# Side-chain substitutions in a minibinder against RecX

The target was the regulatory protein RecX from Paenalcaligenes, or possibly one domain of it: MDFLSRREHSRLELQRKLQRHSDDLEAINQLLDELQAQNWLCDERFTQSLINRRAHKFGTRRLLQELRQQGIDAQHIDLALEQLQDSEFERALEVWERKFGTAPTDQKSYAKQHRFMASRGFSPDLLRKILDRFNEAI

The starting design was a 67-residue minibinder: SEEELEERKRRLSEFLRKINEKIAAKIVDRMLAEGSSPEELEEAFEKAEFLALFARQILKYGDFEED

Predicted complex (target, then binder):
């Protein structure tokens, strides 16, 4: 059974929060080691929780950046990459449909859509692929 | 069930209390090796208790400052 915490925390995320209240890094690390050993902290659960909460809004590049920033190691990053790449086009299409839903009519509107998709962390070529699929459905 | 939820809350509270005792013991051992005064030992003990309680609050309820 899962703990009652509101959401998962990475080890590094909790470390940063504790450091706001203490300079004793050795004591903080001892606390974190024990919490991890007792399975109150788990970077694998944190990784999956972040993906589950944010993948419908953001592309693979941004999600991996967030995971790295929260201290997730390269092995887990590689597993997350494989998982996220399989669904990235469909997730991008959903985000595009919600935000725009219509093909751009000039270069200015195309650049606007491209910048928005990039700001969400989607691959640079995905807008063209979305528009190709949109034209086929019409 | 509500009964299962309360049992899990009790186990979490007991677990964090045990963590605090272990951390406090290590802090005391470290500070005795450094020749720290009784006042410094008491302050370090109180800080360790606060960290354990604060971690429990974050893990149980989330960080309220986050949103």
């Amino acid at each position: 059974m899962d703990f009652l915490s509101r959401r998962e925390h990475s080890r590094l995320e909790l470390q940063r929060k504790l450091q706001r209240h203490s300079d004793d890094l050795e004591a903080i690390n001892q606390l974190l080691d024990e919490l991890q050993a007792q399975n109150w902290l788990c970077d694998e659960r944190f990784t999956q929780s972040l993906i589950n909460r944010r993948a419908h809004k953001f592309g693979t590049r941004r999600l991996l950046q967030e995971l790295r920033q929260q201290g997730i190691d390269a092995q887990h990053i590689d597993l997350a990459l494989e998982q996220l790449q399989d669904s990235e086009f469909e997730r991008a299409l959903e985000v595009w449909e919600r935000k725009f839903g219509t093909a751009p009519t000039d270069q200015k509107s195309y650049a606007k859509q491209h910048r928005f998709m990039a700001s969400r962390g989607f691959s640079p070529d995905l807008l063209r692929k979305i528009l190709d699929r949109f034209n086929e459905a019409i | 069930s509500e009964e299962e939820l309360e049992e899990r809350k009790r186990r979490l509270s007991e677990f964090l209390r045990k963590i605090n005792e272990k951390i406090a013991a290590k802090i005391v051992d470290r500070m005795l090796a450094e020749g720290s005064s009784p006042e410094e030992l008491e302050e370090a003990f109180e800080k360790a208790e606060f960290l354990a309680l604060f971690a429990r609050q974050i893990l149980k309820y989330g960080d309220f400052e986050e949103d």

The target site was largely helical, with hydrophobic residues (L14, L18, L31, L35, W40), basic residues (R7, K17, R20) and acidic residues (D24, E26, E34). All structures and binding effects described here were computed, and none was measured. Each candidate carried substitutions in the binder and was compared with the current lead, initially the starting design.

## The two helices and the terminal loop

The first candidate combined F to Q at position 15 and L to V at position 16, in helix 1, with Y to D at position 61, in helix 2. The original contacts were unknown, since the starting design could not be placed reliably on RecX. Relative to the current lead, the substitutions were predicted to disfavor complex formation. Placement remained uncertain, leaving no structural explanation.

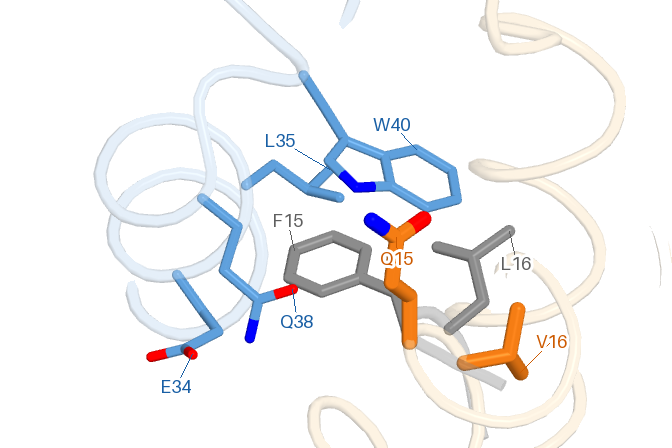
F to Q at position 15 and L to V at position 16, with old side chains gray, new ones orange, and target E34, L35, Q38 and W40 blue. Dashes in these pictures mark polar contacts in a single prediction; the discussion ignores those that don't recur across predictions.

The second candidate changed A to D at position 55 and I to V at position 58, in helix 2, and D to E at loop position 63. All told, it was predicted to bind more weakly. It also lacked a dependable pose, so any cost of adding charge to helix 2 remained conjecture.

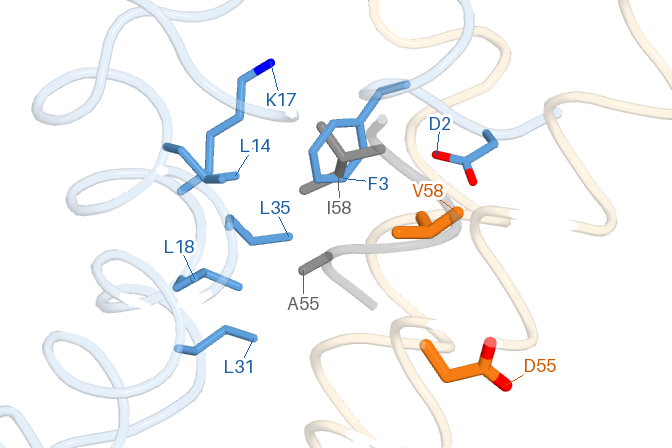
I to V at position 58 and A to D at position 55, with target L14, K17, L18, L31 and L35.

Next came L to M at position 53, in helix 2, and E to D at loop position 66. The pair was modelled as an affinity-reducing change. Both substitutions were conservative, and no reliable contacts emerged to explain the result.

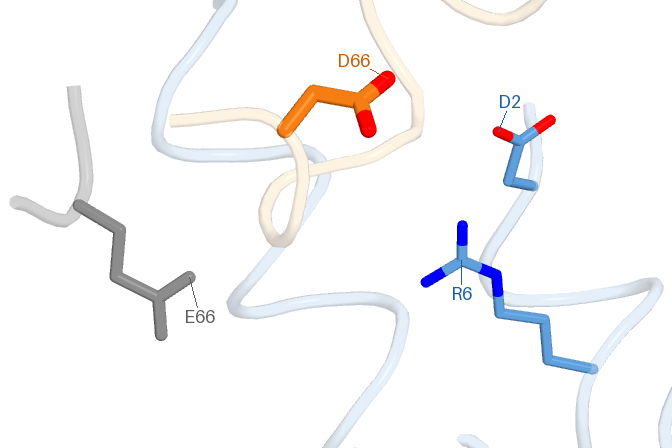
E to D at position 66, with target D2 and R6 and the old binder laid onto the new pose.

The fourth candidate changed L to M at position 12 and I to T at position 23, in helix 1, and D to Q at loop position 63. Afterward, the binder was expected to hold the target more loosely than the current lead did. It had given up hydrophobic surface and a charge, but its uncertain placement obscured whether either mattered.

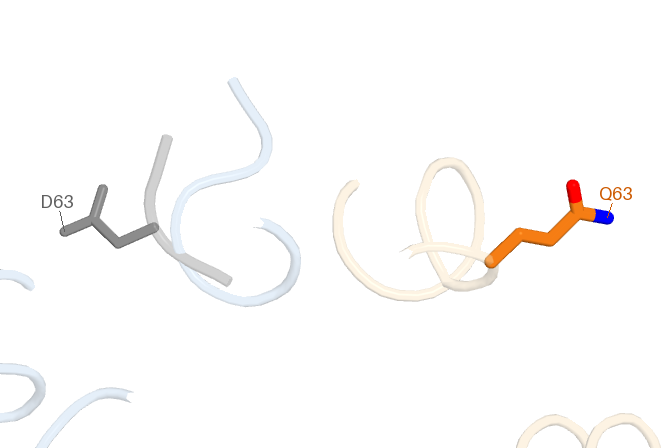
D to Q at position 63, with the old binder laid onto the new pose and no target residue near enough to draw.

The fifth candidate combined I to L at position 19 in helix 1, K to V at position 60 in helix 2, and F to P at loop position 64. In the model, these substitutions seemed to favor complex formation, and the candidate became the current lead. A credible pose emerged: binder L19 lay against target L31 and E34, V60 grazed target F3, and P64 made no lasting contact. Leucine suits helices better than isoleucine and may have fitted this surface better, although its contribution was not isolated.

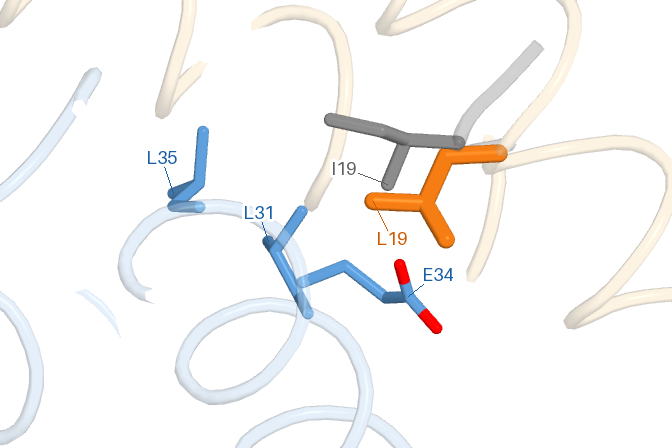
I to L at position 19, with target L31, E34 and L35.

## The central hydrophobic face and its borders

The sixth candidate changed K to Y at position 22, L to I at position 51 and I to S at position 58. Binder K22 had no regular partner, whereas on helix 2, L51 met target L18, A27 and I28, and I58 met target H9, L14 and K17. Overall, the variant was predicted to bind far more weakly. It lost its defined pose, plausibly because small, polar serine could not replace isoleucine's packing and the branching at position 51 had changed.

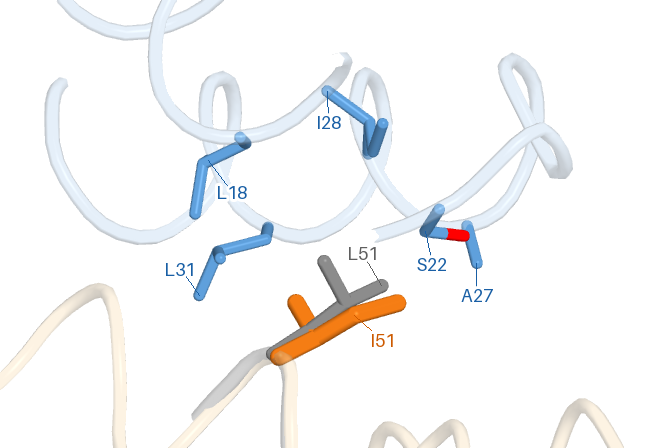
L to I at position 51, with target L18, S22, A27, I28 and L31.

Helix 2 then received F to Y at position 50, L to G at position 51 and Y to G at position 61. Binder F50 had rested on target H21, L51 had covered the patch around target L18, and Y61 had formed a backbone hydrogen bond with target R6. The combination was computed to reduce affinity sharply. No reliable pose remained, perhaps because glycine both removes packing surface and destabilizes helices.

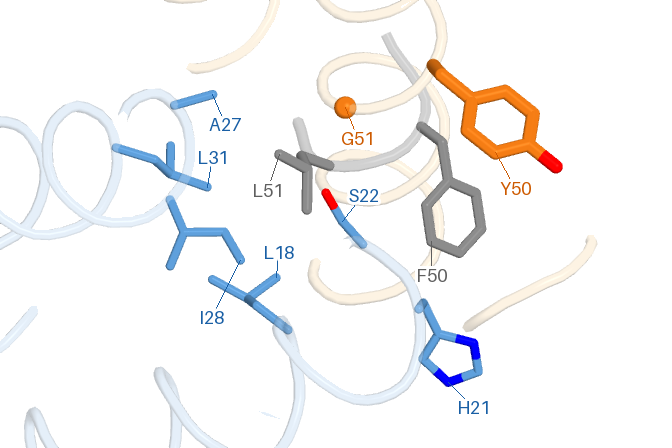
L to G at position 51 and F to Y at position 50, with target L18, H21, A27 and I28.

The eighth candidate paired R to E at position 30, in helix 1, with G to P at loop position 62. Binder R30 had formed salt bridges with target D24 and E26, while G62 brushed target R6. The resulting binder was expected to hold on far more loosely than the current lead. It could not be placed with confidence; glutamate may have repelled the acidic pair, and proline may have distorted the loop.

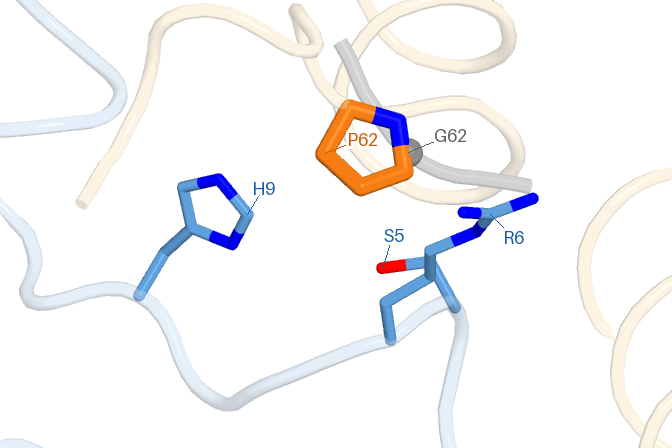
G to P at position 62, with target S5, R6 and H9.

The ninth candidate changed I to M at position 23 and V to A at position 28, both in helix 1. Binder I23 had contacted target A27, Q30 and L31, and V28 had no consistent partner. Relative to the current lead, the pair was predicted to favor complex formation, and it was carried forward. Binder M23 kept the same neighbors, while R8 gained contact with target W40 and L51 lost target A27. Flexible methionine may have eased the fit, but the contacts gave no clear explanation.

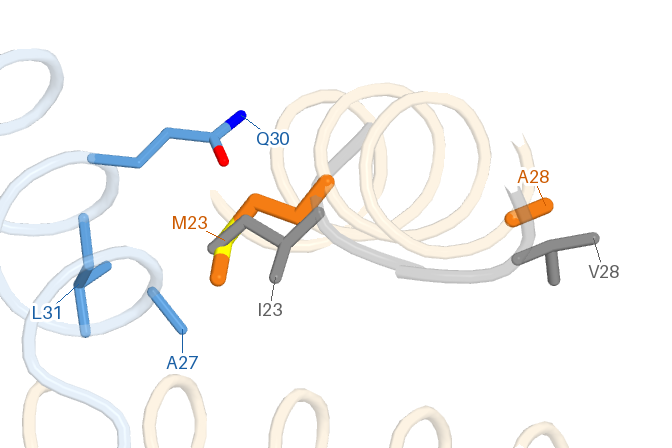
I to M at position 23 and V to A at position 28, with target A27, Q30 and L31.

The tenth candidate changed L to I at position 41, E to K at position 49 and A to V at position 52, all in helix 2. Of these, only A52 had a contact, lightly touching target L31. The set was modelled as a strongly affinity-enhancing change, and the candidate became the current lead. Binder V52 still only grazed target L31, I41 and K49 found no steady partners, and R8 lost its packing on target W40. These contacts did not explain the gain, which may have arisen within the binder's own fold.

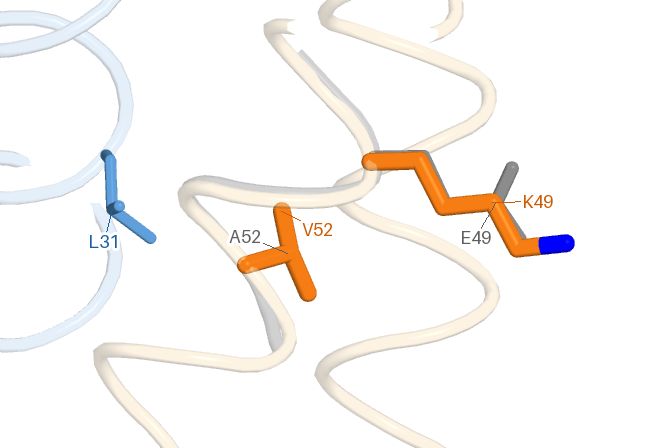
A to V at position 52 and E to K at position 49, with target L31.

## The aromatic edge and the charged rims

The eleventh candidate combined R to I at position 8, F to K at position 45 and E to D at position 66. Binder R8 had skimmed target L4 and W40, F45 had no stable contact, and E66 formed salt bridges with target R7 and K17, near the like-charged target E13. Afterward, the binder was expected to hold on about as tightly as the current lead, which was retained. Binder I8 packed against target M1, L4 and W40, K45 stayed unengaged, and D66 kept both bridges. Binder E65 lost its packing on target R20 and its hydrogen bond to target H21, possibly offsetting the added hydrophobic contact.

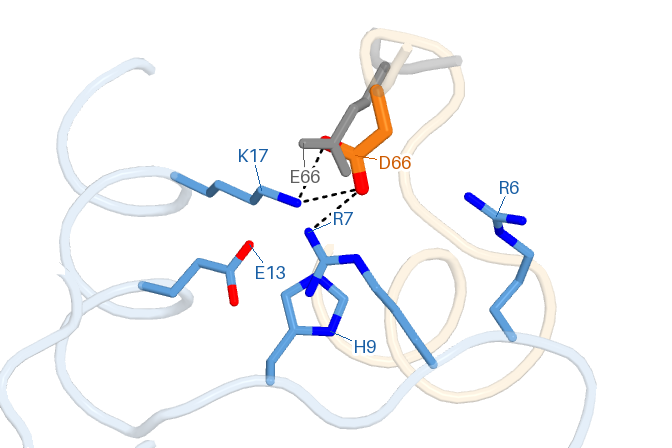
E to D at position 66, with target R7, E13 and K17.

Helix 1 next received L to Y at position 12, K to A at position 22 and R to Q at position 30. Binder L12 had leaned on target W40, K22 by now formed a salt bridge with target E34, and R30 bridged target D24 and E26. All told, this candidate was predicted to bind more weakly. Binder Y12 reached target L4 and W40, A22 touched target E34, and the new glutamine hydrogen-bonded to target E26 and Q30. Surrendering the salt bridges probably cost more than was recovered, even though binder K26 took over the bridge to target E34 amid other shifts in packing.

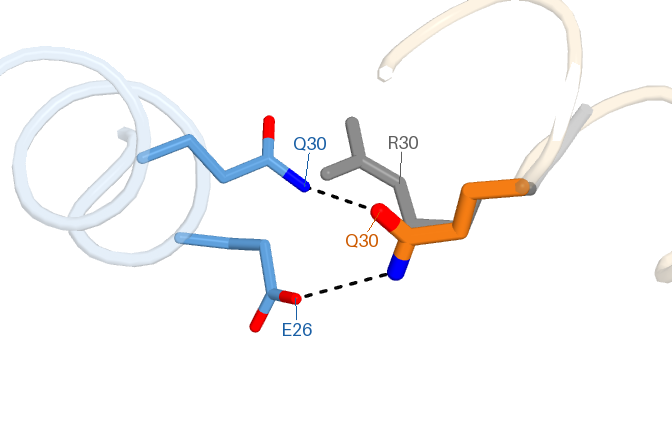
R to Q at position 30, with target E26 and Q30 and the old binder laid onto the new pose.

The thirteenth candidate changed I to V at position 27, L to E at position 59 and D to G at position 63. Binder I27 had grazed target D24 and A27, L59 had packed against target L35, and D63 had paired with target K17 and R20. In the model, the substitutions seemed to disfavor complex formation strongly. The pose shifted: binder V27 and G63 had no steady partners, E59 met target L4, and E65 lost its bridge to target R20. Placing a charge at a hydrophobic contact while removing one from the loop was a likely cause.

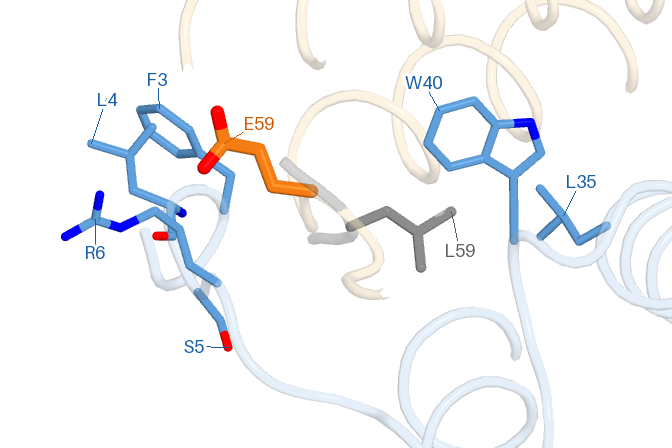
L to E at position 59, with target L4, L35 and W40.

## The helical surfaces facing target L31 and H21

The fourteenth candidate paired L to E at position 19 with A to Q at position 55. Binder L19 had lain against target L31 and E34, and A55 had lightly touched target L18 and L31. Overall, it was predicted to bind far more weakly. No trustworthy pose survived. Glutamate may have been repelled by target E34, and glutamine may have been too large and polar beside the target's leucines.

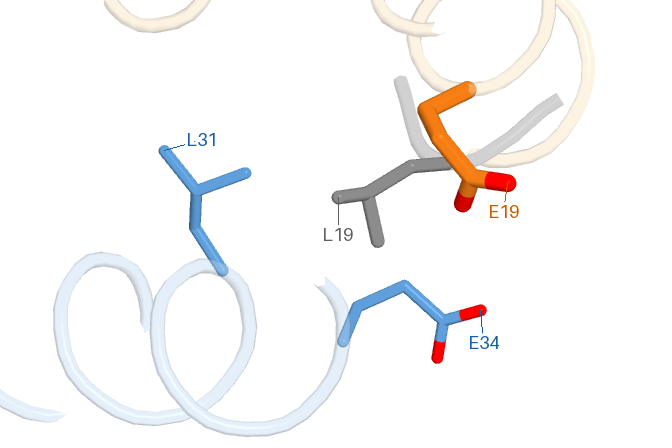
L to E at position 19, with target L31 and E34.

Another candidate joined A to Q at position 55 with R to H at position 30 and F to L at position 50. Binder A55 had bordered the same leucines, R30 had bridged target D24 and E26, and F50 had met target H21. This was computed to be a strongly affinity-reducing change. Placement again became uncertain. The shared glutamine was a suspect, although mostly neutral histidine would also replace arginine's charge poorly.

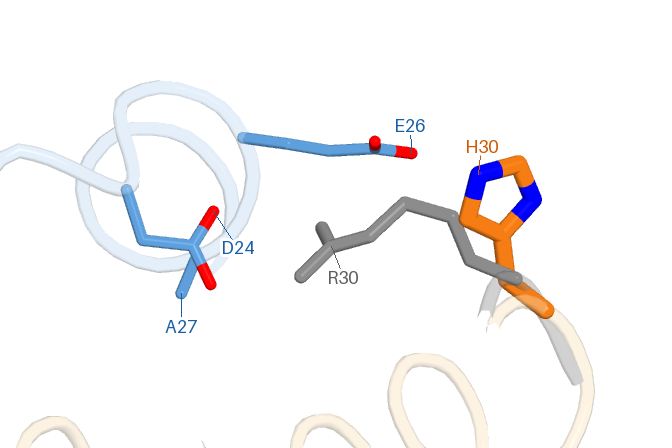
R to H at position 30, with target D24, E26 and A27 and the variant laid onto the earlier design's pose.

The sixteenth candidate changed F to Y at position 54, I to V at position 58 and E to W at position 66. Binder F54 had contacted target K17 and H21, I58 had met target H9, L14 and K17, and E66 had bridged target R7 and K17. Afterward, the binder was expected to hold on more loosely than the current lead. Binder Y54 added contact with target L18 and a hydrogen bond to target R20, but V58 lost target K17 and W66 found no lasting partner. The lost salt bridges and packing probably outweighed the additions.

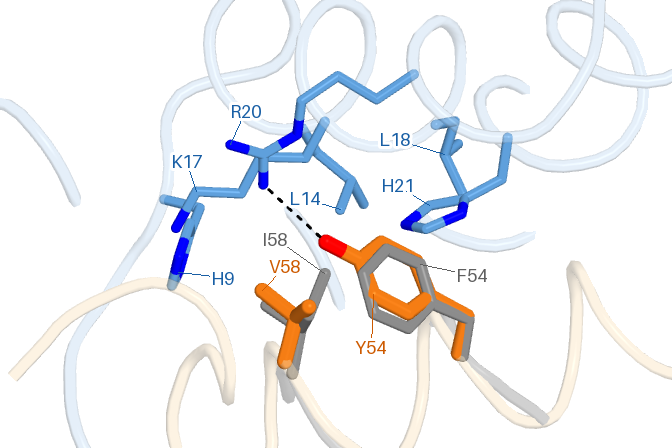
F to Y at position 54 and I to V at position 58, with target H9, L14, K17, L18, R20 and H21.

## The interface as a whole

The best design was the tenth candidate, which also carried the substitutions of the fifth and ninth. It had a confidently modelled interface and was predicted to bind far more strongly than the starting design.

Its sequence was: SEEELEERKRRLSEFLRKLNEKMAAKIADRMLAEGSSPEEIEEAFEKAKFLVLFARQILVYGDPEED

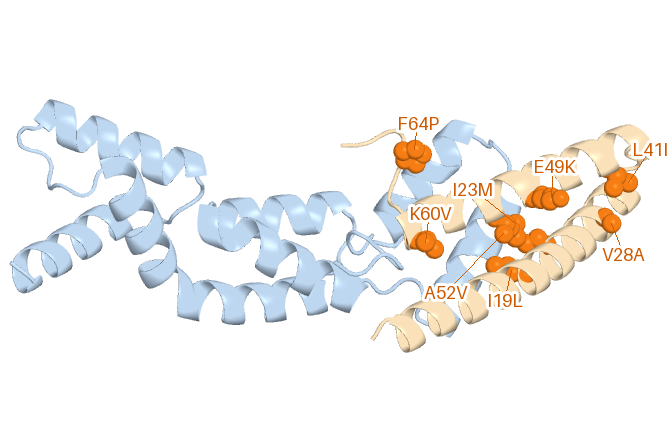
The final complex, with the target pale blue, the binder pale orange, and side chains that differ from the start as orange spheres.

Because substitutions always came in groups, preferences at single positions remained inferences. The predictions favored a hydrophobic face across both binder helices. On helix 1, L12 and F15 covered target W40, and L19 and M23 met target L31. On helix 2, aromatic F50 and F54 met target H21, while aliphatic L51, I58 and L59 contacted target L18, L14 and L35, respectively.

Around this face, the predictions favored complementary charge: binder K22 against target E34, binder R30 against target D24 and E26, and an acidic binder loop (D63, E65, E66) against target R7, K17 and R20. They disfavored combinations that removed these salt bridges, put acids at positions 19 or 59, placed larger polar residues at 55, shortened the side chain at 58, or introduced glycine into helix 2.